Mutating a minibinder against a tetracyclin repressor-like protein

The target was the tetracyclin repressor-like C-terminal domain-containing protein of Thermogemmatispora aurantia.

Target sequence: MCEKLHHALESQLPAISTLQMSTLRLLLLAVFDFLALWQYHLKPADRQFVPFFEVALQQELQEVLLHWLNQAPSSVPICQETGEITAQVISWAIFGPAVQWSRGDQTITKDTMARHVLDVVIAGLSPVVTVT

Starting binder sequence: SRLRRLFRRLERRSSGPGGNPSPRDYEELLILGARELLSAVDALAALAESGGDEASVEEQLQEALEKIHAKVLKLFELMRAAQRRSSS

Predicted structure:
């Protein structure tokens, strides 16, 4: 039922229609920059607590993404289950690379990593939203 | 804000004689820290939408991230202090 309705409405529904590129880009930069701060300001004794914050951040990232997906005009309903799954998938697509990048030697620059992640995220959103 | 009140309350407990915050208090503060980070993104995205200068938006974002990061590090310090008291 939900998947069938989603396919039927895909080409007609804006979900995050007007600011997704700038908003998504800012989101990626914020997550990447924040996690990179661990390299410069984290005492060894505090490293044990980082996973607790990272779990909290991933969960809140998923909620914010769901909120942004739901901010589209409500003139055409979308299936709530599809929105929730989309937010879940996108949150991990951002969070996973950001954590790995922040822990690595950062040979690939933040801007290059964020651009690649953004490209994948936008391609994944194309069936659900219009991104400019 | 609610987060500022919770951090201030936690600082008093850690600086003064007496009680340790519960594990649930720390979980709530971690969640609030993450929410503050993402709320800053949401607010600055709205500023950019209203015609804010991109360089200014990115500068304000960096300032907000550093402030939030400092708050999280203070929370870790409080958690470490509580851990030492529990071990003794």
């Amino acid at each position: 039922m939900c998947e069938k309705l989603h396919h039927a409405l895909e080409s007609q529904l804006p979900a995050i229609s007007t600011l997704q590129m700038s908003t998504l880009r800012l989101l990626l930069l914020a997550v990447f920059d924040f996690l990179a701060l661990w390299q410069y300001h984290l005492k060894p004794a505090d490293r044990q607590f980082v996973p607790f914050f990272e779990v909290a951040l991933q969960q809140e990232l998923q909620e914010v993404l769901l909120h942004w997906l739901n901010q589209a005009p409500s003139s055409v309903p979308i299936c709530q289950e599809t929105g929730e799954i989309t937010a879940q998938v996108i949150s991990w697509a951002i969070f996973g690379p950001a954590v790995q990048w922040s822990r690595g030697d950062q040979t690939i620059t933040k801007d290059t990593m964020a651009r690649h992640v953004l490209d994948v995220v936008i391609a994944g959103l194309s069936p659900v939203v219009t991104v400019t | 804000s609610r987060l500022r009140r919770l951090f201030r309350r936690l600082e008093r407990r850690s600086s003064g004689p007496g009680g340790n915050p519960s594990p649930r208090d720390y979980e709530e503060l971690l969640i609030l820290g993450a929410r503050e980070l993402l709320s800053a993104v949401d607010a600055l995205a709205a500023l950019a939408e209203s015609g804010g200068d991109e360089a200014s938006v990115e500068e304000q974002l960096q300032e907000a991230l550093e402030k939030i990061h400092a708050k999280v590090l203070k929370l870790f310090e409080l958690m470490r202090a509580a851990q030492r008291r529990s071990s003794s």

All structures and binding effects described here were predicted by computation, and none was measured in a laboratory.

Mutant 1. L30I/L61M/Q83A gave a binder predicted to be much looser than the running best, then the starting design. On binder helix 2, L30 had rested against target F52 and F53. On helix 3, L61 had met target L26 and A30, and Q83 had hydrogen-bonded to target Q48. Alanine cannot make that bond, and the other mutations reshaped hydrophobic contacts, but no reliable complex emerged to separate these effects.

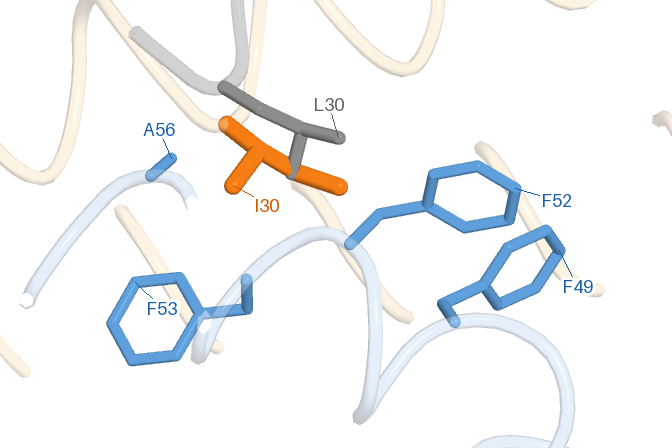
L30I near target F49, F52, F53 and A56, with the old side chain gray, the new one orange and target residues blue. Dashes in these pictures mark polar contacts in a single prediction; some don't hold up in repeat predictions, and the text doesn't count them.

Mutant 2. R35Y sharply lowered predicted binding. Binder R35, on helix 2, had lain against target E60 and formed a salt bridge with it. The mutant could not be placed with confidence. Tyrosine has no positive charge, so losing the ion pair was a plausible cause, though the stiff ring may also have fitted poorly.

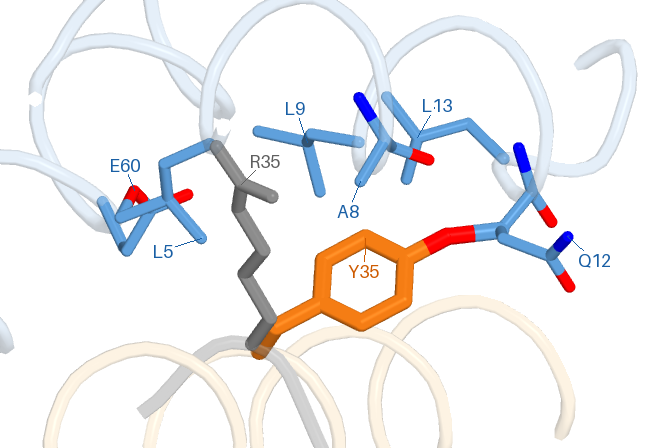
R35Y with target E60, L9, Q12 and L13.

Mutant 3. With I31T/E49A/H69F, the modelled binder held the target far more loosely. On helix 2, I31 had packed against target E60 and E49 against target L19; the smaller T31 only grazed target A56 and E60, and A49 hardly reached target Q20. On helix 3, F69 kept the histidine's neighbours, target F34, L37, W38 and H41. Thinner packing along helix 2 may have outweighed relief of a like-charge approach between binder R80 and target K43.

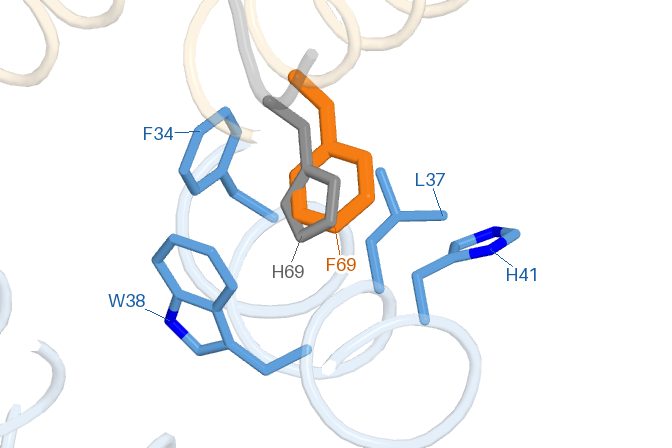
H69F among target F34, L37, W38 and H41.

Mutant 4. According to the prediction, L37I/E49A/F76P made the binder much worse at holding the target, with no dependable pose. Binder L37 had touched target F34, and E49 target L19. Binder F76, on helix 3, had sat among target W38, L42, D46, F49, V50 and F53. Proline removes that ring and disrupts helical hydrogen bonding, making it the chief suspect, though it was not tested alone.

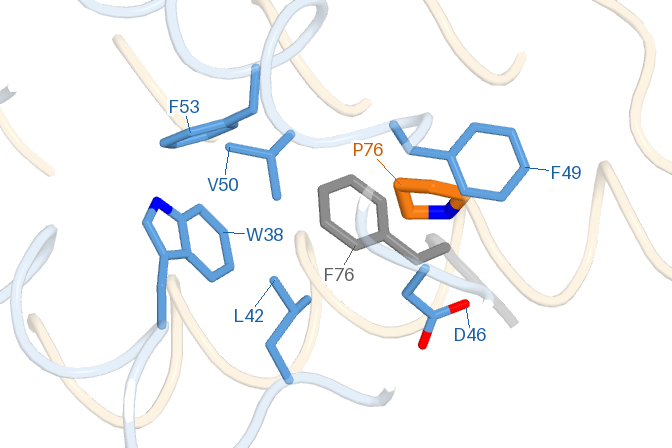
F76P laid onto the earlier design's pose, with target W38, L42, D46, F49, V50 and F53.

Mutant 5. L3I/L30F/D42E left predicted binding on par with the running best, which stayed unchanged. Position 3, on binder helix 1, had no lasting target contact in either form. F30 still lay on target F52 and F53, and E42, on helix 2, kept the aspartate's hydrogen bond and packing with target W68. Binder Q83 gained target F49, while binder A34 lost target A56 and binder L38 lost target L57. Gains and losses may have cancelled.

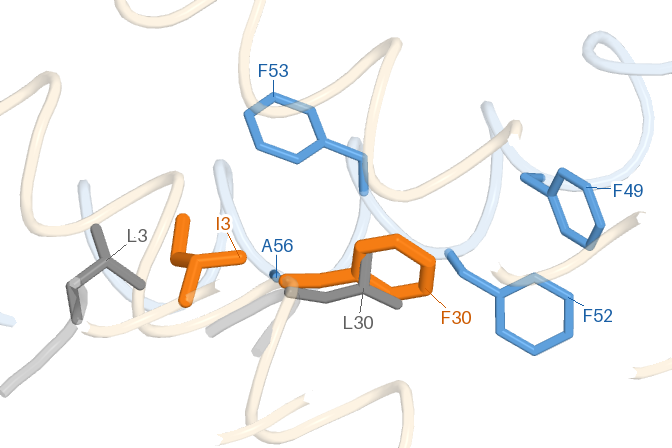
L30F and L3I, with target F49, F52, F53 and A56.

Mutant 6. F76L on its own cut computed binding heavily and left the complex uncertain. Leucine is hydrophobic and favors helices, so greasiness alone was evidently not enough here. The pocket lined by target W38, F49 and F53 probably needed the breadth and flat face of the phenylalanine ring.

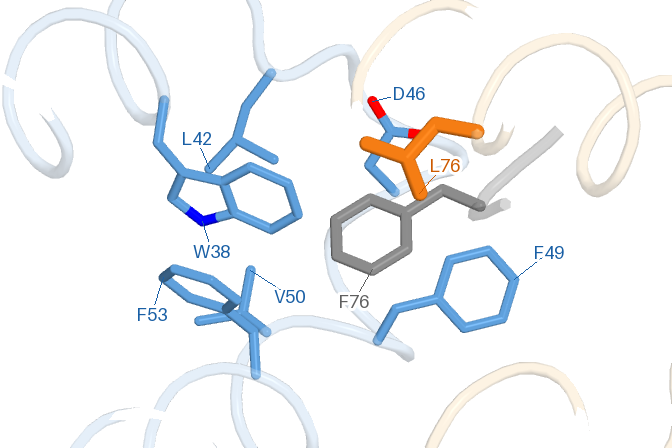
L76 in place of F76, near target W38, L42, D46, F49, V50 and F53.

Mutant 7. The G33S/V41T/I68R binder was expected to bind far more weakly, and had no convincing placement. On helix 2, G33 had just brushed target F53 and V41 had packed against target L26 and L27. On helix 3, I68 had met target F34. All three mutations brought polar or charged groups toward hydrophobic surface, where shedding water would probably be costly.

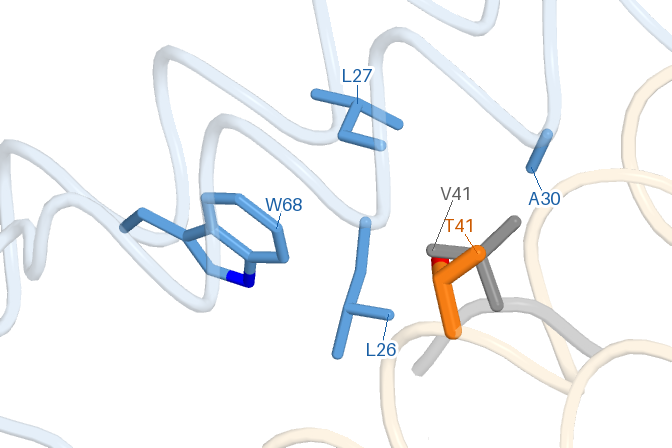
V41T beside target L26, L27, A30 and W68.

Mutant 8. D42E made the binder better at holding the target in the prediction, and it became the running best. Like the aspartate, E42 hydrogen-bonded to and packed against target W68. Elsewhere, binder Q62 gained a hydrogen bond and packing with target D33, and binder L73 reached target L42. The extra methylene may have let the helices settle more favorably while preserving the tryptophan bond. In hindsight, L3I or L30F may have masked this benefit in mutant 5.

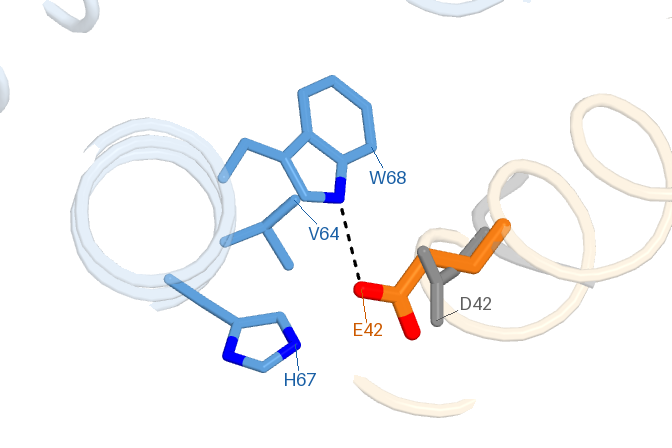
D42E with target V64, H67 and W68.

Mutant 9. A34L/E42D/E49Q was modelled as much looser than the running best, without a trustworthy pose. Binder A34, on helix 2, had nestled among target F53, A56, L57 and E60, where a leucine probably lacked room. E42D reversed the previous gain at target W68, and E49Q removed a charge beside target Q20. Aspartate had been tolerated in the starting design, so the reversal alone seemed insufficient to explain the drop.

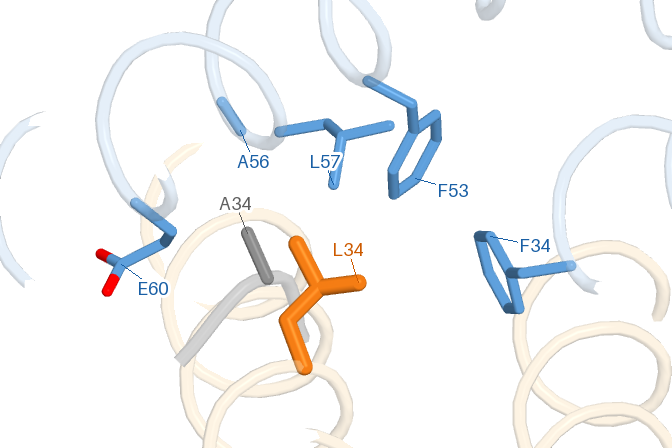
A34L among target F34, F53, A56, L57 and E60.

Mutant 10. V41I/E58L/L73F greatly reduced predicted binding. Binder position 41 kept target L27 but traded W68 for A30. On helix 3, position 58 moved from target L29 to L26, and F73 added target W38 and D46 to the leucine's H41 and L42. Binder E49 gained a hydrogen bond to target T23. However, binder I31, Q62 and F76 lost their packing on target E60, D33 and L42, respectively, suggesting that local gains came at the expense of the wider fit.

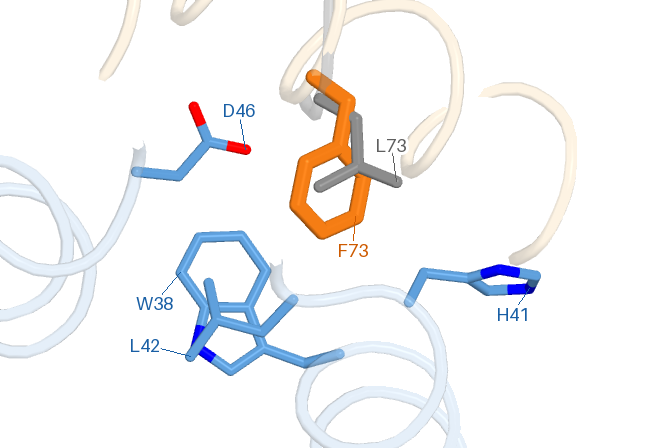
L73F with target W38, H41, L42 and D46.

Mutant 11. Carrying A34Q/L38I/Q83A, the binder was predicted to grip far less tightly and could not be positioned reliably. Glutamine put a long polar group into the snug site of binder A34. Binder L38, on helix 2, had packed against target E60, L61 and V64, which isoleucine, branched nearer the backbone, might match less well. A83 again could not hydrogen-bond to target Q48. Any of the three could have contributed.

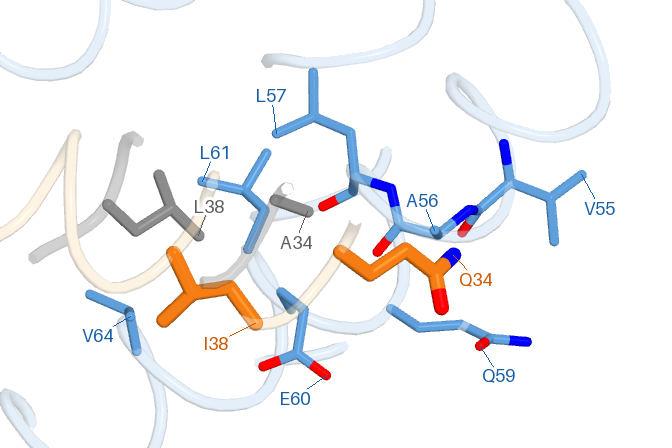
A34Q and L38I laid onto the earlier design's pose, near target A56, L57, E60, L61 and V64.

Mutant 12. By the prediction, A34R alone left the binder much worse at holding the target. No credible complex formed, even though target E60 offered a nearby opposite charge. Hydrophobic, polar and charged replacements for binder A34 had now all appeared in much weaker models. Their shared feature was size, suggesting that the helix approached too closely here for a large side chain.

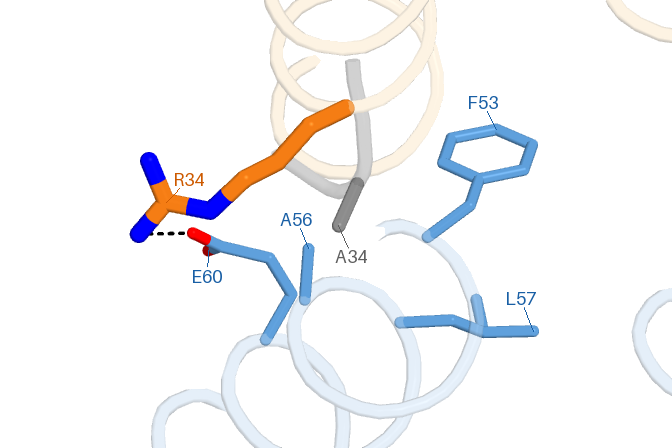
A34R against target F53, A56, L57 and E60.

Mutant 13. L65Y yielded a binder expected to be far looser than the running best. Binder L65, on helix 3, had fitted against target A30, D33 and F34. The mutant's placement was uncertain, but a long, rigid ring with a hydroxyl tip was probably too much for a site pressed against a target helix.

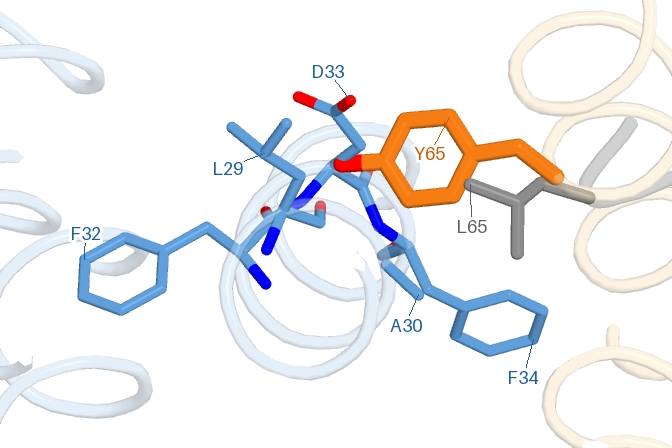
L65Y laid onto the earlier design's pose, with target L29, A30, F32, D33 and F34.

Mutant 14. I31M/L37R/L61F lowered modelled binding by a wide margin and gave no settled pose. Binder I31 had touched target E60, binder L37 target F34, and binder L61 target A30. Arginine brought charge to a hydrophobic contact, while phenylalanine may have crowded the target helix. Their separate costs, and that of the methionine, remained unknown.

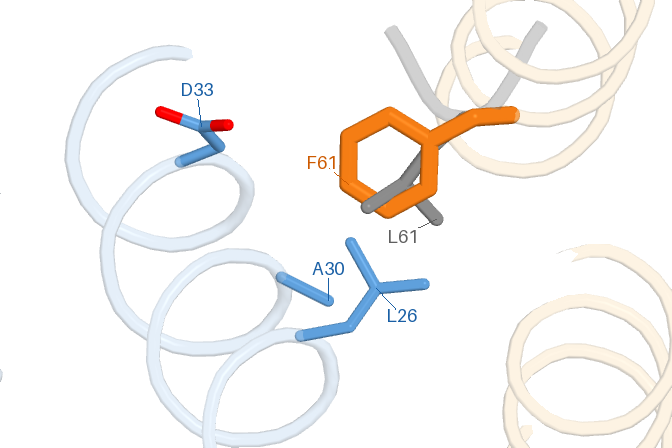
L61F near target L26, A30 and D33.

Mutant 15. With F7L/A48E/H69Y, the binder was predicted to bind more tightly, and all three mutations joined D42E in the running best. Position 7, on helix 1, made no persistent target contact before or after. A48, on helix 2, had made none either, but E48 packed against target S22 and formed a salt bridge with target R25, while binder E49 gained a hydrogen bond to target S22. Y69 kept target F34, L37 and W38, gave up H41, and hydrogen-bonded to the backbone of target L37 and Y40, as the hydroxyl-free F69 of mutant 3 had not. Both new polar anchors plausibly helped, but neither was isolated.

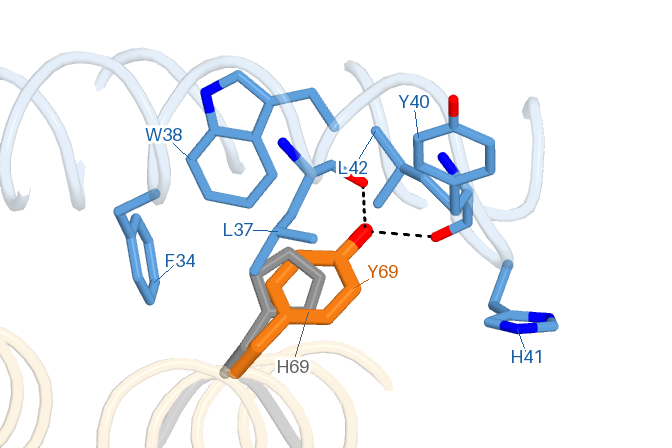
H69Y with target F34, L37, W38, Y40, H41 and L42.

Mutant 16. The prediction for L38D was a binder far worse at holding the target, with no clear bound arrangement. Binder L38 had covered target L61 and V64 and lain against target E60. Aspartate shortened the side chain and put a negative charge beside that glutamate, so lost packing and repulsion probably acted together.

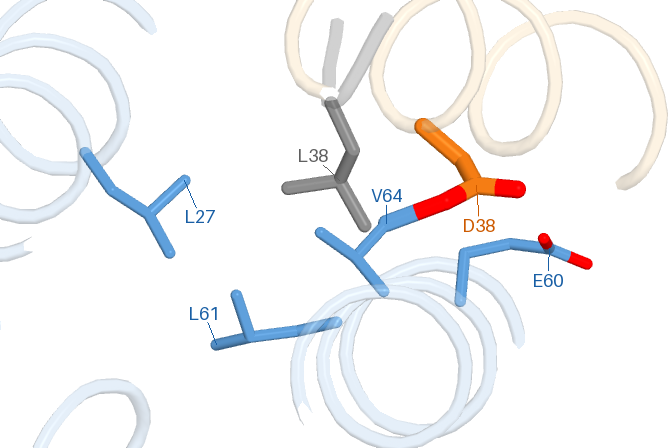
L38D near target L27, E60, L61 and V64.

Mutant 17. A45I/E48D/L61G came out much looser than the running best in the computation, and its pose was unresolved. Binder A45, on helix 2, had sat against target T23, where isoleucine may have been too bulky. The shorter D48 may have struggled to reach target R25. Glycine removed the side chain that had packed on target L29 and A30, and it also tends to destabilize helices.

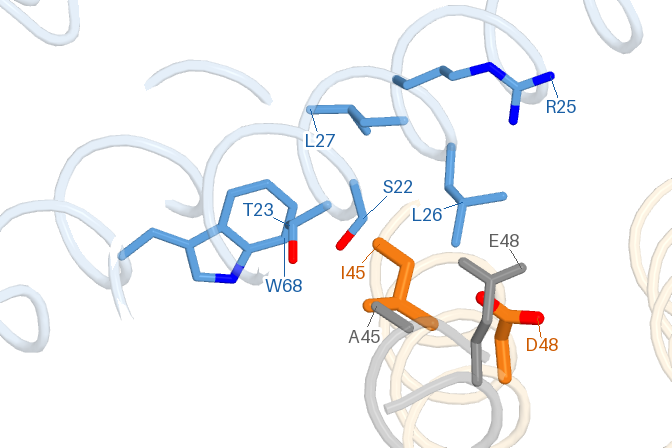
A45I and E48D with target S22, T23, R25, L26, L27 and W68.

Mutant 18. E49L/Y69M/F76K weakened predicted binding substantially. Binder L49 still touched target Q20 but lost the hydrogen bond to S22. M69 retained target F34, L37 and W38 without the backbone hydrogen bonds. K76 formed a salt bridge with target D46 and kept W38, but lost L42, F49, V50 and F53. Smaller contacts shifted in both directions elsewhere. The new ion pair apparently could not repay the lost packing and hydrogen bonds.

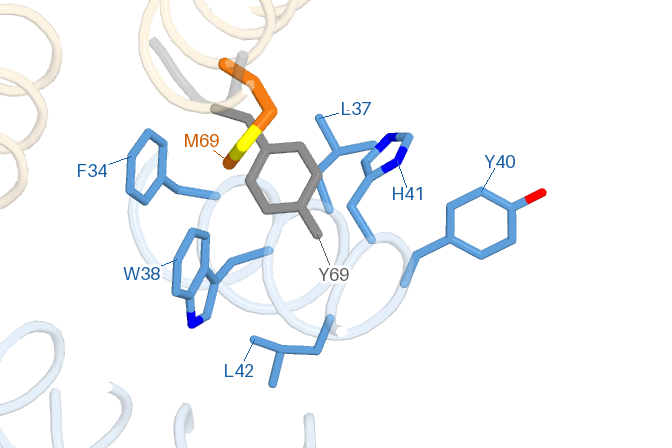
Y69M among target F34, L37, W38, Y40, H41 and L42.

Mutant 19. The L37A/E49Q/F76Y binder was computed to bind much more loosely. Binder A37 scarcely reached target F34, although binder Q49 hydrogen-bonded to target Q20, S22 and T23. Y76 hydrogen-bonded to and packed on target D46 but lost the rest of the phenylalanine's pocket. The binder seemed to shift: its L30 traded target F52 for W38, and its A34 lost target F53 and L57. The hydroxyl may have been unwelcome in the pocket, though the shortened residue 37 could also have been responsible.

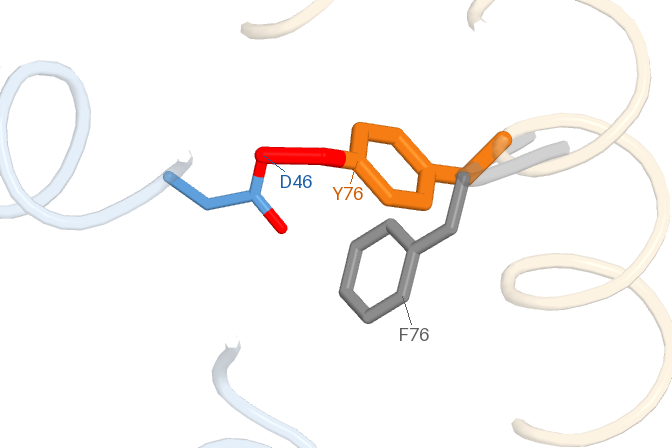
F76Y and target D46, with the old binder laid onto the new pose.

The best design overall was mutant 15, F7L/D42E/A48E/H69Y relative to the start. It was predicted to bind better than the starting design, with a confidently modelled interface.

Final binder sequence: SRLRRLLRRLERRSSGPGGNPSPRDYEELLILGARELLSAVEALAALEESGGDEASVEEQLQEALEKIYAKVLKLFELMRAAQRRSSS

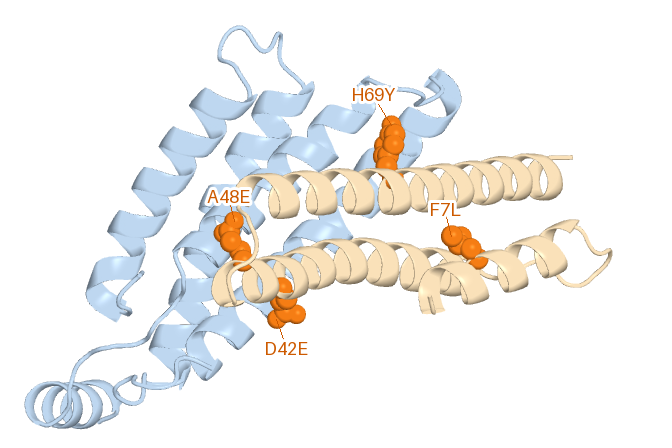
The whole final complex, with the target pale blue, the binder pale orange and side chains that differ from the start as orange spheres.

The predictions favored a closely fitted hydrophobic face on binder helices 2 and 3. Single mutations argued for phenylalanine at 76 in the pocket around target W38, F49 and F53, a small residue at 34, leucine at 38 against target L61 and V64, and leucine at 65 against target A30 and F34. Binder L30, L37, V41, L61 and I68 completed this face, though they were only changed in combination.

Around that core, the models favored polar side chains with suitable reach: binder R35 for target E60, E42 for target W68, and, on less direct evidence, Y69 for the backbone of target L37 and Y40, and E48 for target R25. In the final model, binder E54 and E58 also paired with target R25, and binder R80 with target D46. The predictions disfavored added bulk at binder positions 34 and 65, charge on the hydrophobic face, proline or glycine in place of helical contact residues, and new polar bonds gained at the expense of core packing.